The target was a lipocalin-like domain-containing protein from Chitinophagaceae.

Target sequence: MNKIVGFLLLCCTFFACSKADMGGNMPHFSEGTYSGTFQRQNLTSSAGSAITLNFSAGNWHGSSTINKYPALCEGTYMMTSSTISFVNTCTWAPDFDWSLILEGTYEMTSYGDTIVLSKQQNMNTIDIYKLKRM

Starting minibinder sequence: QPLSLHELAVELVQEAFRPYTRRDGLLTREGQRRMRRAYERLMEEAPRVSFENEREVRRFVRRLVAAA

Predicted complex (target, then binder):
Amino acid sequence: MNKIVGFLLLCCTFFACSKADMGGNMPHFSEGTYSGTFQRQNLTSSAGSAITLNFSAGNWHGSSTINKYPALCEGTYMMTSSTISFVNTCTWAPDFDWSLILEGTYEMTSYGDTIVLSKQQNMNTIDIYKLKRM
Amino acid sequence: QPLSLHELAVELVQEAFRPYTRRDGLLTREGQRRMRRAYERLMEEAPRVSFENEREVRRFVRRLVAAA
Repeated sequence: MNKIVGFLLLCCTFFACSKADMGGNMPHFSEGTYSGTFQRQNLTSSAGSAITLNFSAGNWHGSSTINKYPALCEGTYMMTSSTISFVNTCTWAPDFDWSLILEGTYEMTSYGDTIVLSKQQNMNTIDIYKLKRM
Repeated sequence: QPLSLHELAVELVQEAFRPYTRRDGLLTREGQRRMRRAYERLMEEAPRVSFENEREVRRFVRRLVAAA
């Protein structure tokens, strides 16, 4: 009886360690500088754009090699277990596609050292960031 | 290549907010707030509409901008 109780307690500690591995369901994210690509995928997919994004102290800033594809600049961000939400604090001219401004909530997943942010802009268009920590 | 009717809707929204620009070409604070609302509705609603002609697109955009 005491040996069985001791074994069950040991199993509970192993289950707690296994539950600690549930952090593996979260994308591997740490603040710092990321480089990668942005691509808008739709019926007529576009070429990707090389970008950088920096995350520091709840803030972000970034740039893209193709002007306003995407439209980055700077702002603040917040995270949940599976999403990242951007606020873009810059002001903009009206004469471009504002759905390209980095703002709002993206689904966040990880594949090795790569973090993928994705957002369905409409039923035909998905925006994808593929980021690698530098 | 002629614009699709959805592409025309996008251009018309952009054109509607051009008068809200300052000398530096950026929107005023009010203009930016209104354009953000209009563009969010454009992205949500326009794919659900079967436009038959340019007149329908202009009517749609006019309503969208007025409500923003």

All structures and binding effects here were predicted from computer models, and none was measured.

Change: T21H/M35F. Predicted binding: greatly weakened relative to the parent sequence, here the starting minibinder. The binder's Thr21, in a loop, had rested against target Pro94, while its Met35, in helix 2, had met target Pro94 and Trp98. The variant could not be placed reliably on the target. The two new rings may have crowded Pro94, but their effects could not be separated.

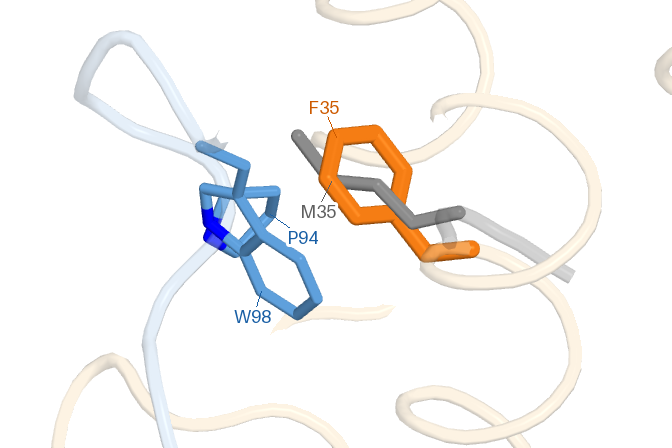
M35F beside target Pro94 and Trp98, with the old side chain in gray, the new one in orange and target residues in blue. Only one of the repeated predictions is pictured each time, with dashes for its possible hydrogen bonds; some don't hold up in repeat predictions, and the text doesn't count them.

Evaluated R48L. This binder was predicted to bind about as strongly as the parent sequence. Neither arginine nor leucine at this loop position kept a lasting contact with the target, which probably explained why losing the charge mattered so little. The change was not kept.

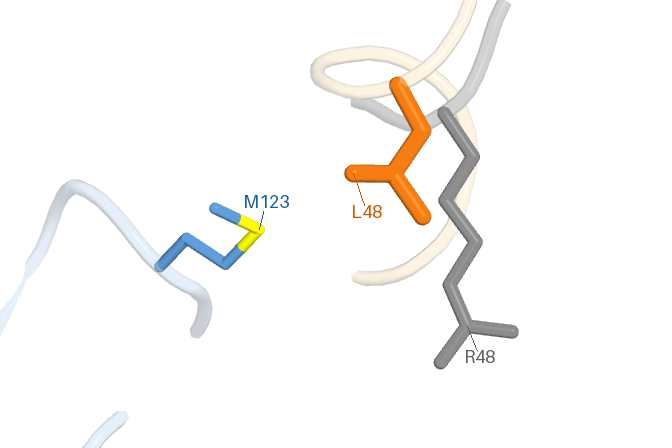
R48L, shown with target Met123.

The L27F/R36E variant showed far poorer predicted binding. The binder's loop residue Leu27 had formed a backbone-to-backbone hydrogen bond with target Trp92 and nestled against Pro94 and Trp98. From helix 2, binder Arg36 had lain against target Trp98 and made a salt bridge with Glu103. No dependable bound arrangement remained. Glutamate could have repelled Glu103, and phenylalanine could have been too bulky, but neither change was tested alone.

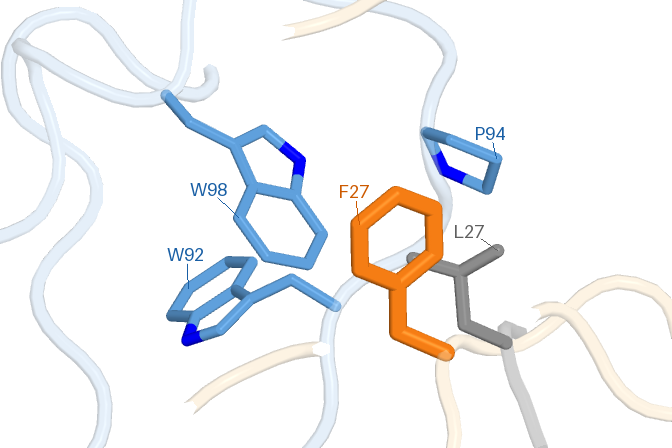
L27F among target Trp92, Pro94 and Trp98.

L27N was predicted to be highly detrimental to binding relative to the parent sequence. The binder no longer settled into a clear position. Asparagine could in principle have kept the backbone bond to target Trp92, so the likelier cause was its polar amide, a poor substitute for leucine against the nonpolar rings of target Pro94 and Trp98.

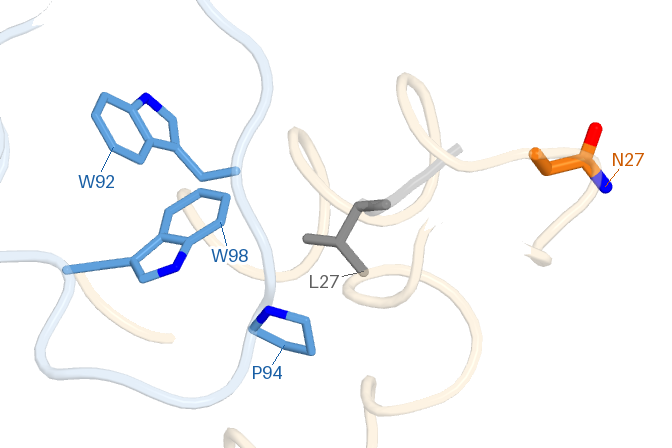
L27N overlaid on the parent's pose, with target Trp92, Pro94 and Trp98.

The F17K variant, modelled in complex with the target, seemed a much weaker binder. Phe17, in the binder's helix 1, had only grazed target Pro94, yet with lysine no convincing complex formed. So slight a contact did not explain the loss. The ring may have supported the binder's own fold near the interface.

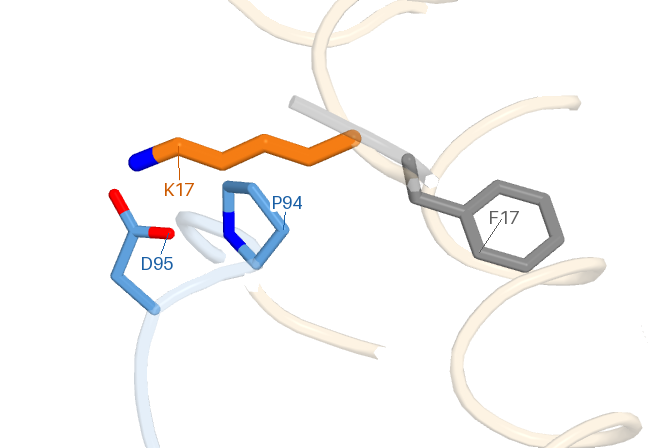
F17K overlaid on the parent's pose, near target Pro94 and Asp95.

Change: V10I. Predicted binding: essentially unchanged relative to the parent sequence. This helix 1 position had no persistent target contact with either residue. Isoleucine added one carbon to an already branched, nonpolar side chain and was apparently tolerated without benefit, so valine stayed.

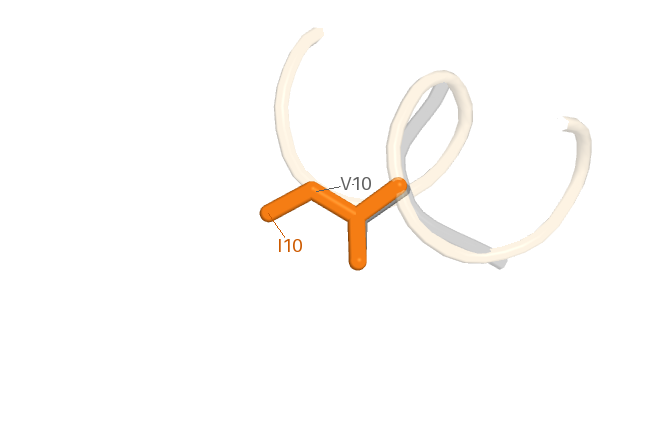
V10I, with no target residue near enough to draw.

Evaluated L26R/M35F. This binder was expected to bind far more weakly than the parent sequence. The binder's loop residue Leu26 had covered target Thr91, Trp92 and Ala93, whereas arginine missed Ala93. Binder Phe35 still met target Pro94 and Trp98, but the binder as a whole moved. Its Val13 replaced its Gln14 and Thr21 against Pro94, and Gln14 lost a hydrogen bond to the backbone of target Phe96. Either larger side chain might have disturbed the fit.

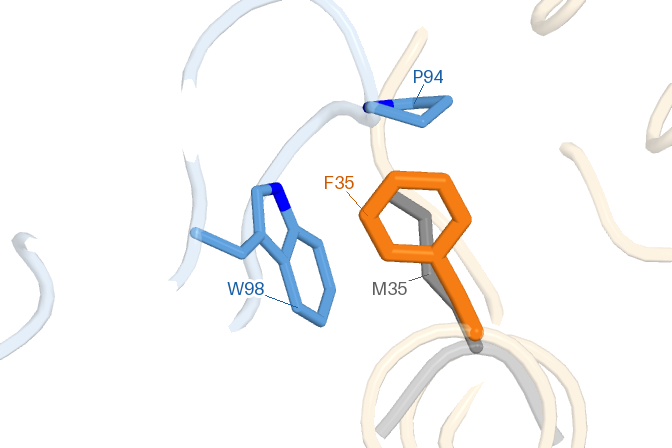
M35F next to target Pro94 and Trp98.

The L26I variant showed much poorer computed binding. Isoleucine stayed against target Thr91 and Ala93 but no longer reached Trp92. Binder Leu27 lost its backbone bond to that tryptophan, binder Gln32 lost its hydrogen bond to the backbone of target Cys90, and binder Thr21 left target Pro94. Since leucine and isoleucine are isomers, shape was the probable cause: branching closer to the backbone may have pushed the loop out of alignment.

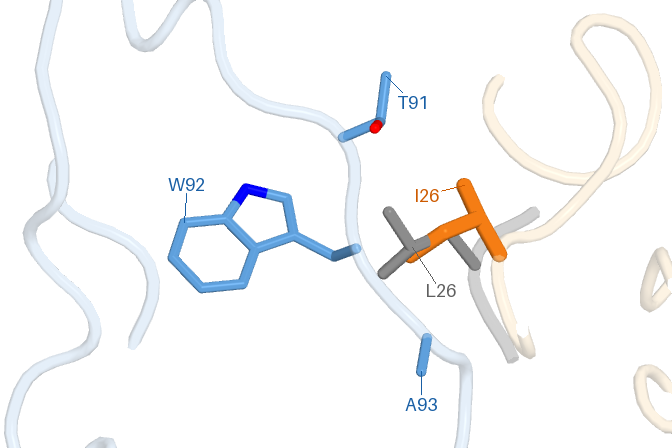
L26I alongside target Thr91, Trp92 and Ala93.

G25K was predicted to be strongly detrimental to binding compared with the parent sequence. The binder's loop glycine had brushed target Ala93 and Pro94, and the lysine variant found no well-defined placement. Glycine allows backbone angles that other residues disfavor, and it may have shaped the turn that presented binder Leu26 and Leu27.

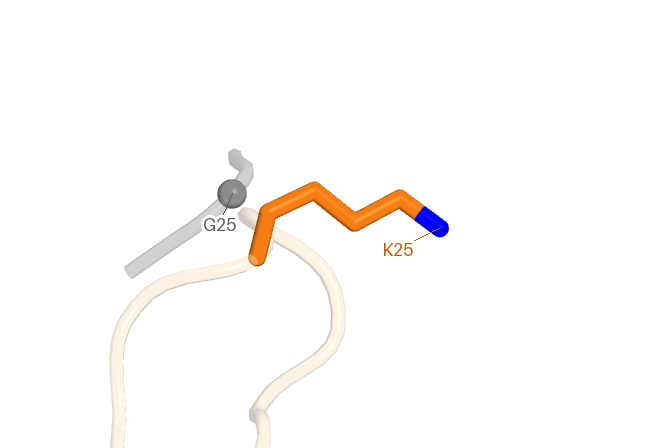
G25K, with no target residue within drawing range.

Modelled with the target, the M35L variant appeared to be a far weaker binder. Methionine had reached from helix 2 to target Pro94 and Trp98, while leucine left the binding mode unresolved. Nonpolar character alone was evidently insufficient. A slender, flexible chain probably fitted against these rings better than a shorter, branched one.

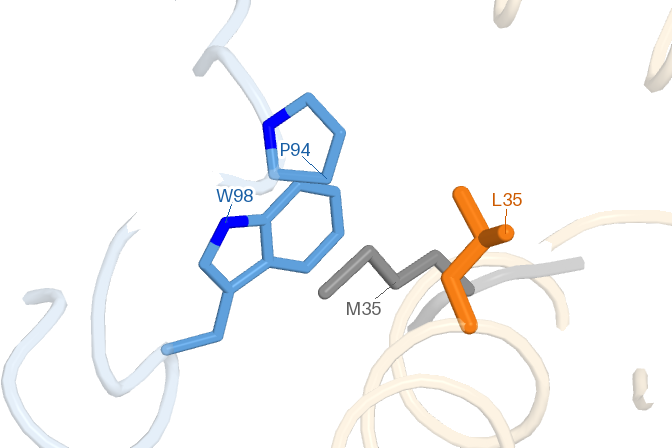
M35L beside target Pro94 and Trp98.

Change: H6Y/E44Q. Predicted binding: improved relative to the parent sequence. In the binder's helix 1, His6 had made no lasting contact, whereas Tyr6 lightly met target Asp97. Position 44, in helix 2, stayed clear of the target as either residue. Binder Met43 gained contact with target Gln121, but binder Thr21 left target Pro94, and the hydrogen bonds from binder Gln14 and Gln32 to the backbones of target Phe96 and Cys90, respectively, were lost.

These mixed shifts did not clearly explain the gain. The larger ring or the removal of a negative charge could have helped against this acidic site. Both changes were carried forward into the new parent sequence.

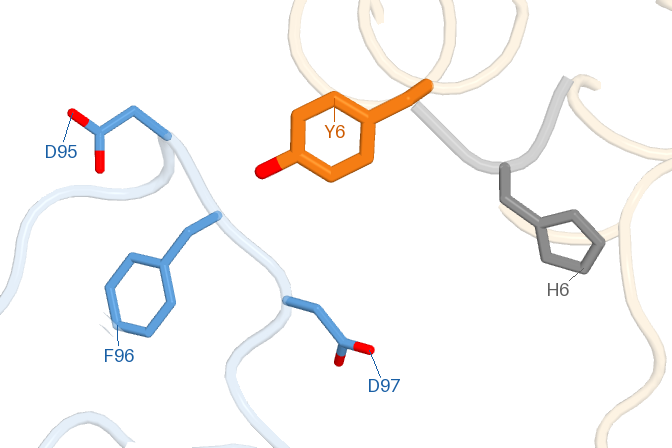
H6Y with target Asp95, Phe96 and Asp97, the old binder overlaid on the new pose.

Evaluated Y39D. This binder was predicted to bind much more weakly than the new parent sequence. Binder Tyr39, in helix 2, had spread across target Asp97, Trp98 and Ser99, and no reliable complex emerged without it. Aspartate removed a broad aromatic surface and would have put a negative charge near Asp97, both plausible costs.

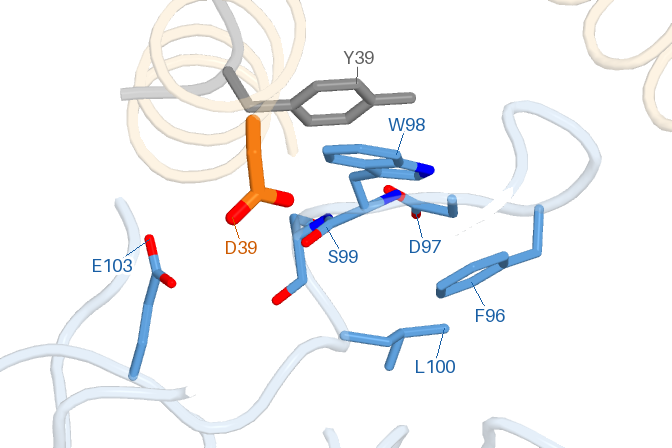
Y39D overlaid on the parent's pose, with target residues including Asp97, Trp98 and Ser99.

The V10P/R36A variant showed far poorer modelled binding. The faint contact between binder Val10 and target Phe96 disappeared. Binder Ala36 only skimmed target Trp98 and could not replace the arginine's salt bridge to Glu103. The binder also shifted, and its Tyr39 lost target Ser99. The missing arginine was a reasonable explanation, but proline could also have distorted helix 1.

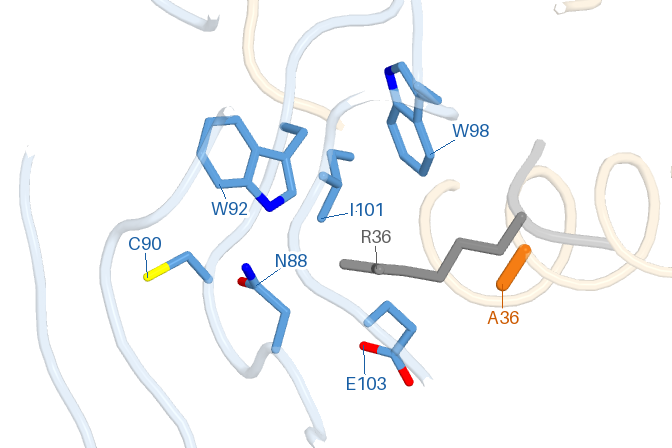
R36A amid target residues including Asn88, Cys90, Trp98 and Glu103.

M35L/M43E was expected to be very detrimental to binding relative to the parent sequence. Along the binder's helix 2, Met35 had contacted target Pro94 and Trp98, and Met43 had contacted target Ser99 and Gln121. The variant's position on the target was uncertain. M35L alone had already been damaging, so this design said little about the glutamate.

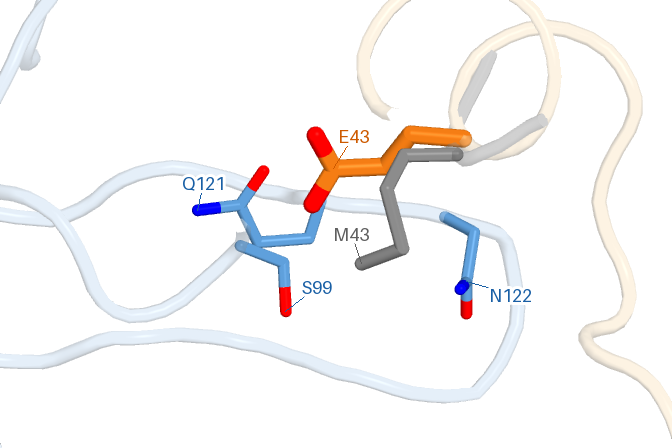
M43E overlaid on the parent's pose, with target Ser99, Gln121 and Asn122.

The E40R variant, modelled in complex with the target, seemed a stronger binder. Glu40, in the binder's helix 2, had lacked a stable partner on the target, whereas arginine formed a salt bridge with target Glu103. The gain probably came from turning a like charge into an attracting one, a helical turn from binder Arg36. E40R joined H6Y/E44Q in the parent sequence.

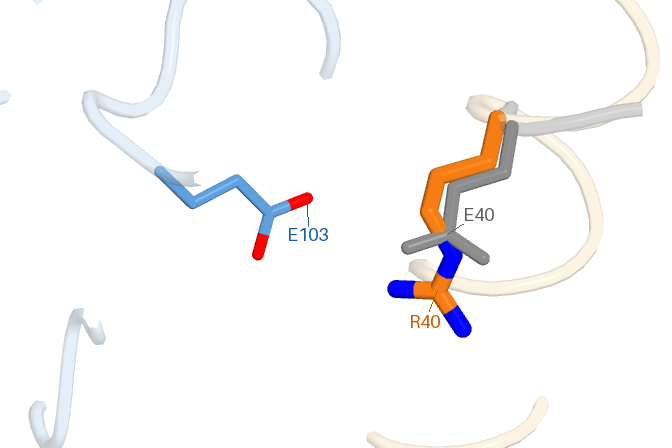
E40R with target Glu103.

Change: R29P/Y39D. Predicted binding: sharply weakened relative to the updated parent sequence. Binder Arg29, in helix 2, had no regular target contact, while binder Tyr39 had still covered target Asp97, Trp98 and Ser99. The variant had no trustworthy placement. Given the earlier Y39D result, losing the tyrosine was probably enough, and the proline's effect remained unknown.

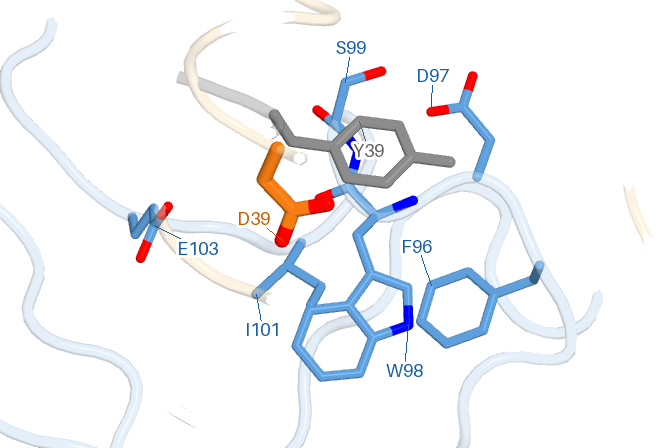
Y39D superimposed on the parent's pose, with target residues including Asp97, Trp98, Ser99 and Ile101.

Evaluated Y39D alone on the same parent sequence. This binder was computed to bind far more weakly. Without the ring against target Asp97, Trp98 and Ser99, the complex was again ill-defined. The loss therefore did not require R29P, and the arginine from E40R did not compensate for it.

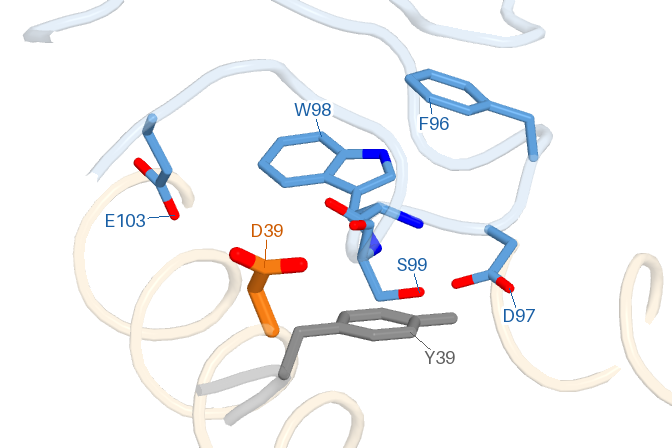
Y39D laid onto the parent's pose, near target Phe96, Asp97, Trp98, Ser99 and Glu103.

The Y20E/S50P variant showed poorer predicted binding. Neither binder loop position held a consistent target contact before or after. Elsewhere, binder Gln14, Thr21 and Pro47 gained contacts with target Phe96, Pro94 and Asn122, respectively, while binder Val10 lost target Asp95. These contacts did not account for the decline, which may have reflected altered loop conformations or the added negative charge.

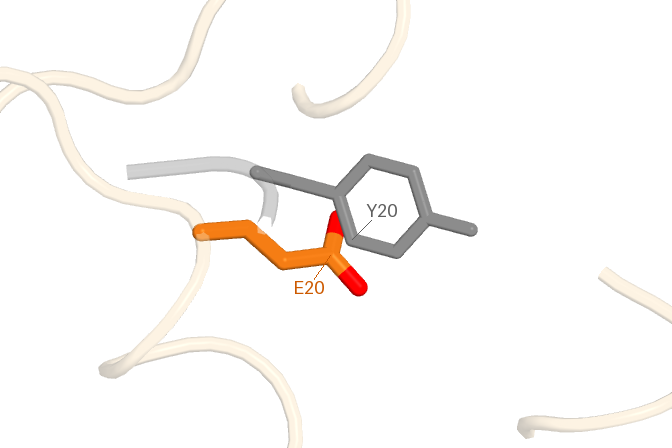
Y20E, with no target residue close enough to show.

The best design overall carried H6Y/E40R/E44Q. It was predicted to bind better than the starting minibinder, and its interface was modelled with confidence.

Final sequence: QPLSLYELAVELVQEAFRPYTRRDGLLTREGQRRMRRAYRRLMQEAPRVSFENEREVRRFVRRLVAAA

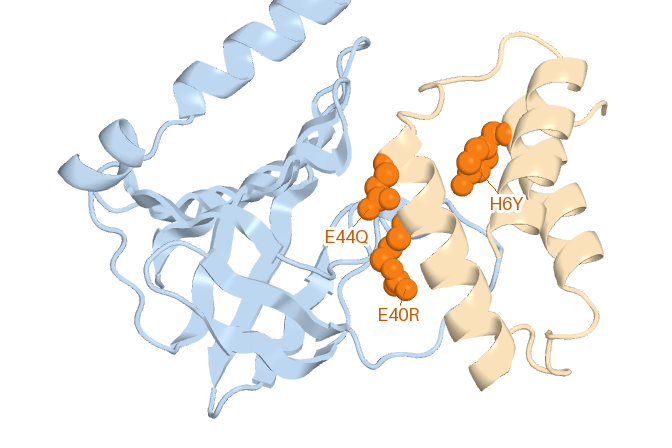
The whole final complex, with the target in pale blue, the binder in pale orange and side chains differing from the start as orange spheres.

Overall, the predictions favored a closely fitted nonpolar surface around target Trp92, Pro94 and Trp98. In the binder's loop this meant leucine at position 26, along target Thr91 to Ala93, and leucine at 27, against Pro94 and Trp98 with its backbone bonded to Trp92. In helix 2 it meant a flexible methionine at 35 against target Trp98 and an aromatic tyrosine at 39 across Asp97 to Ser99. Beside this patch they favored positive charge, with binder Arg36 and Arg40 both pairing with target Glu103, and Arg36 also bonding to the backbones of target Asn88 and Cys90.

Supporting contacts in the final model came from binder Val10 on target Asp95, binder Gln14 on target Pro94, binder Gln32 bonded to the backbone of target Trp92, and binder Met43 on target Ser99 and Gln121, although the best side chains there were not established. Binder Tyr6 and Gln44 were favored as a pair. The predictions argued against a small polar residue at binder position 27, aspartate at 39, and lysine in place of Phe17 or Gly25, despite the slight contacts of those two. They also disfavored the seemingly conservative L26I and M35L, suggesting that this target called for matching side-chain shape as well as nonpolar chemistry.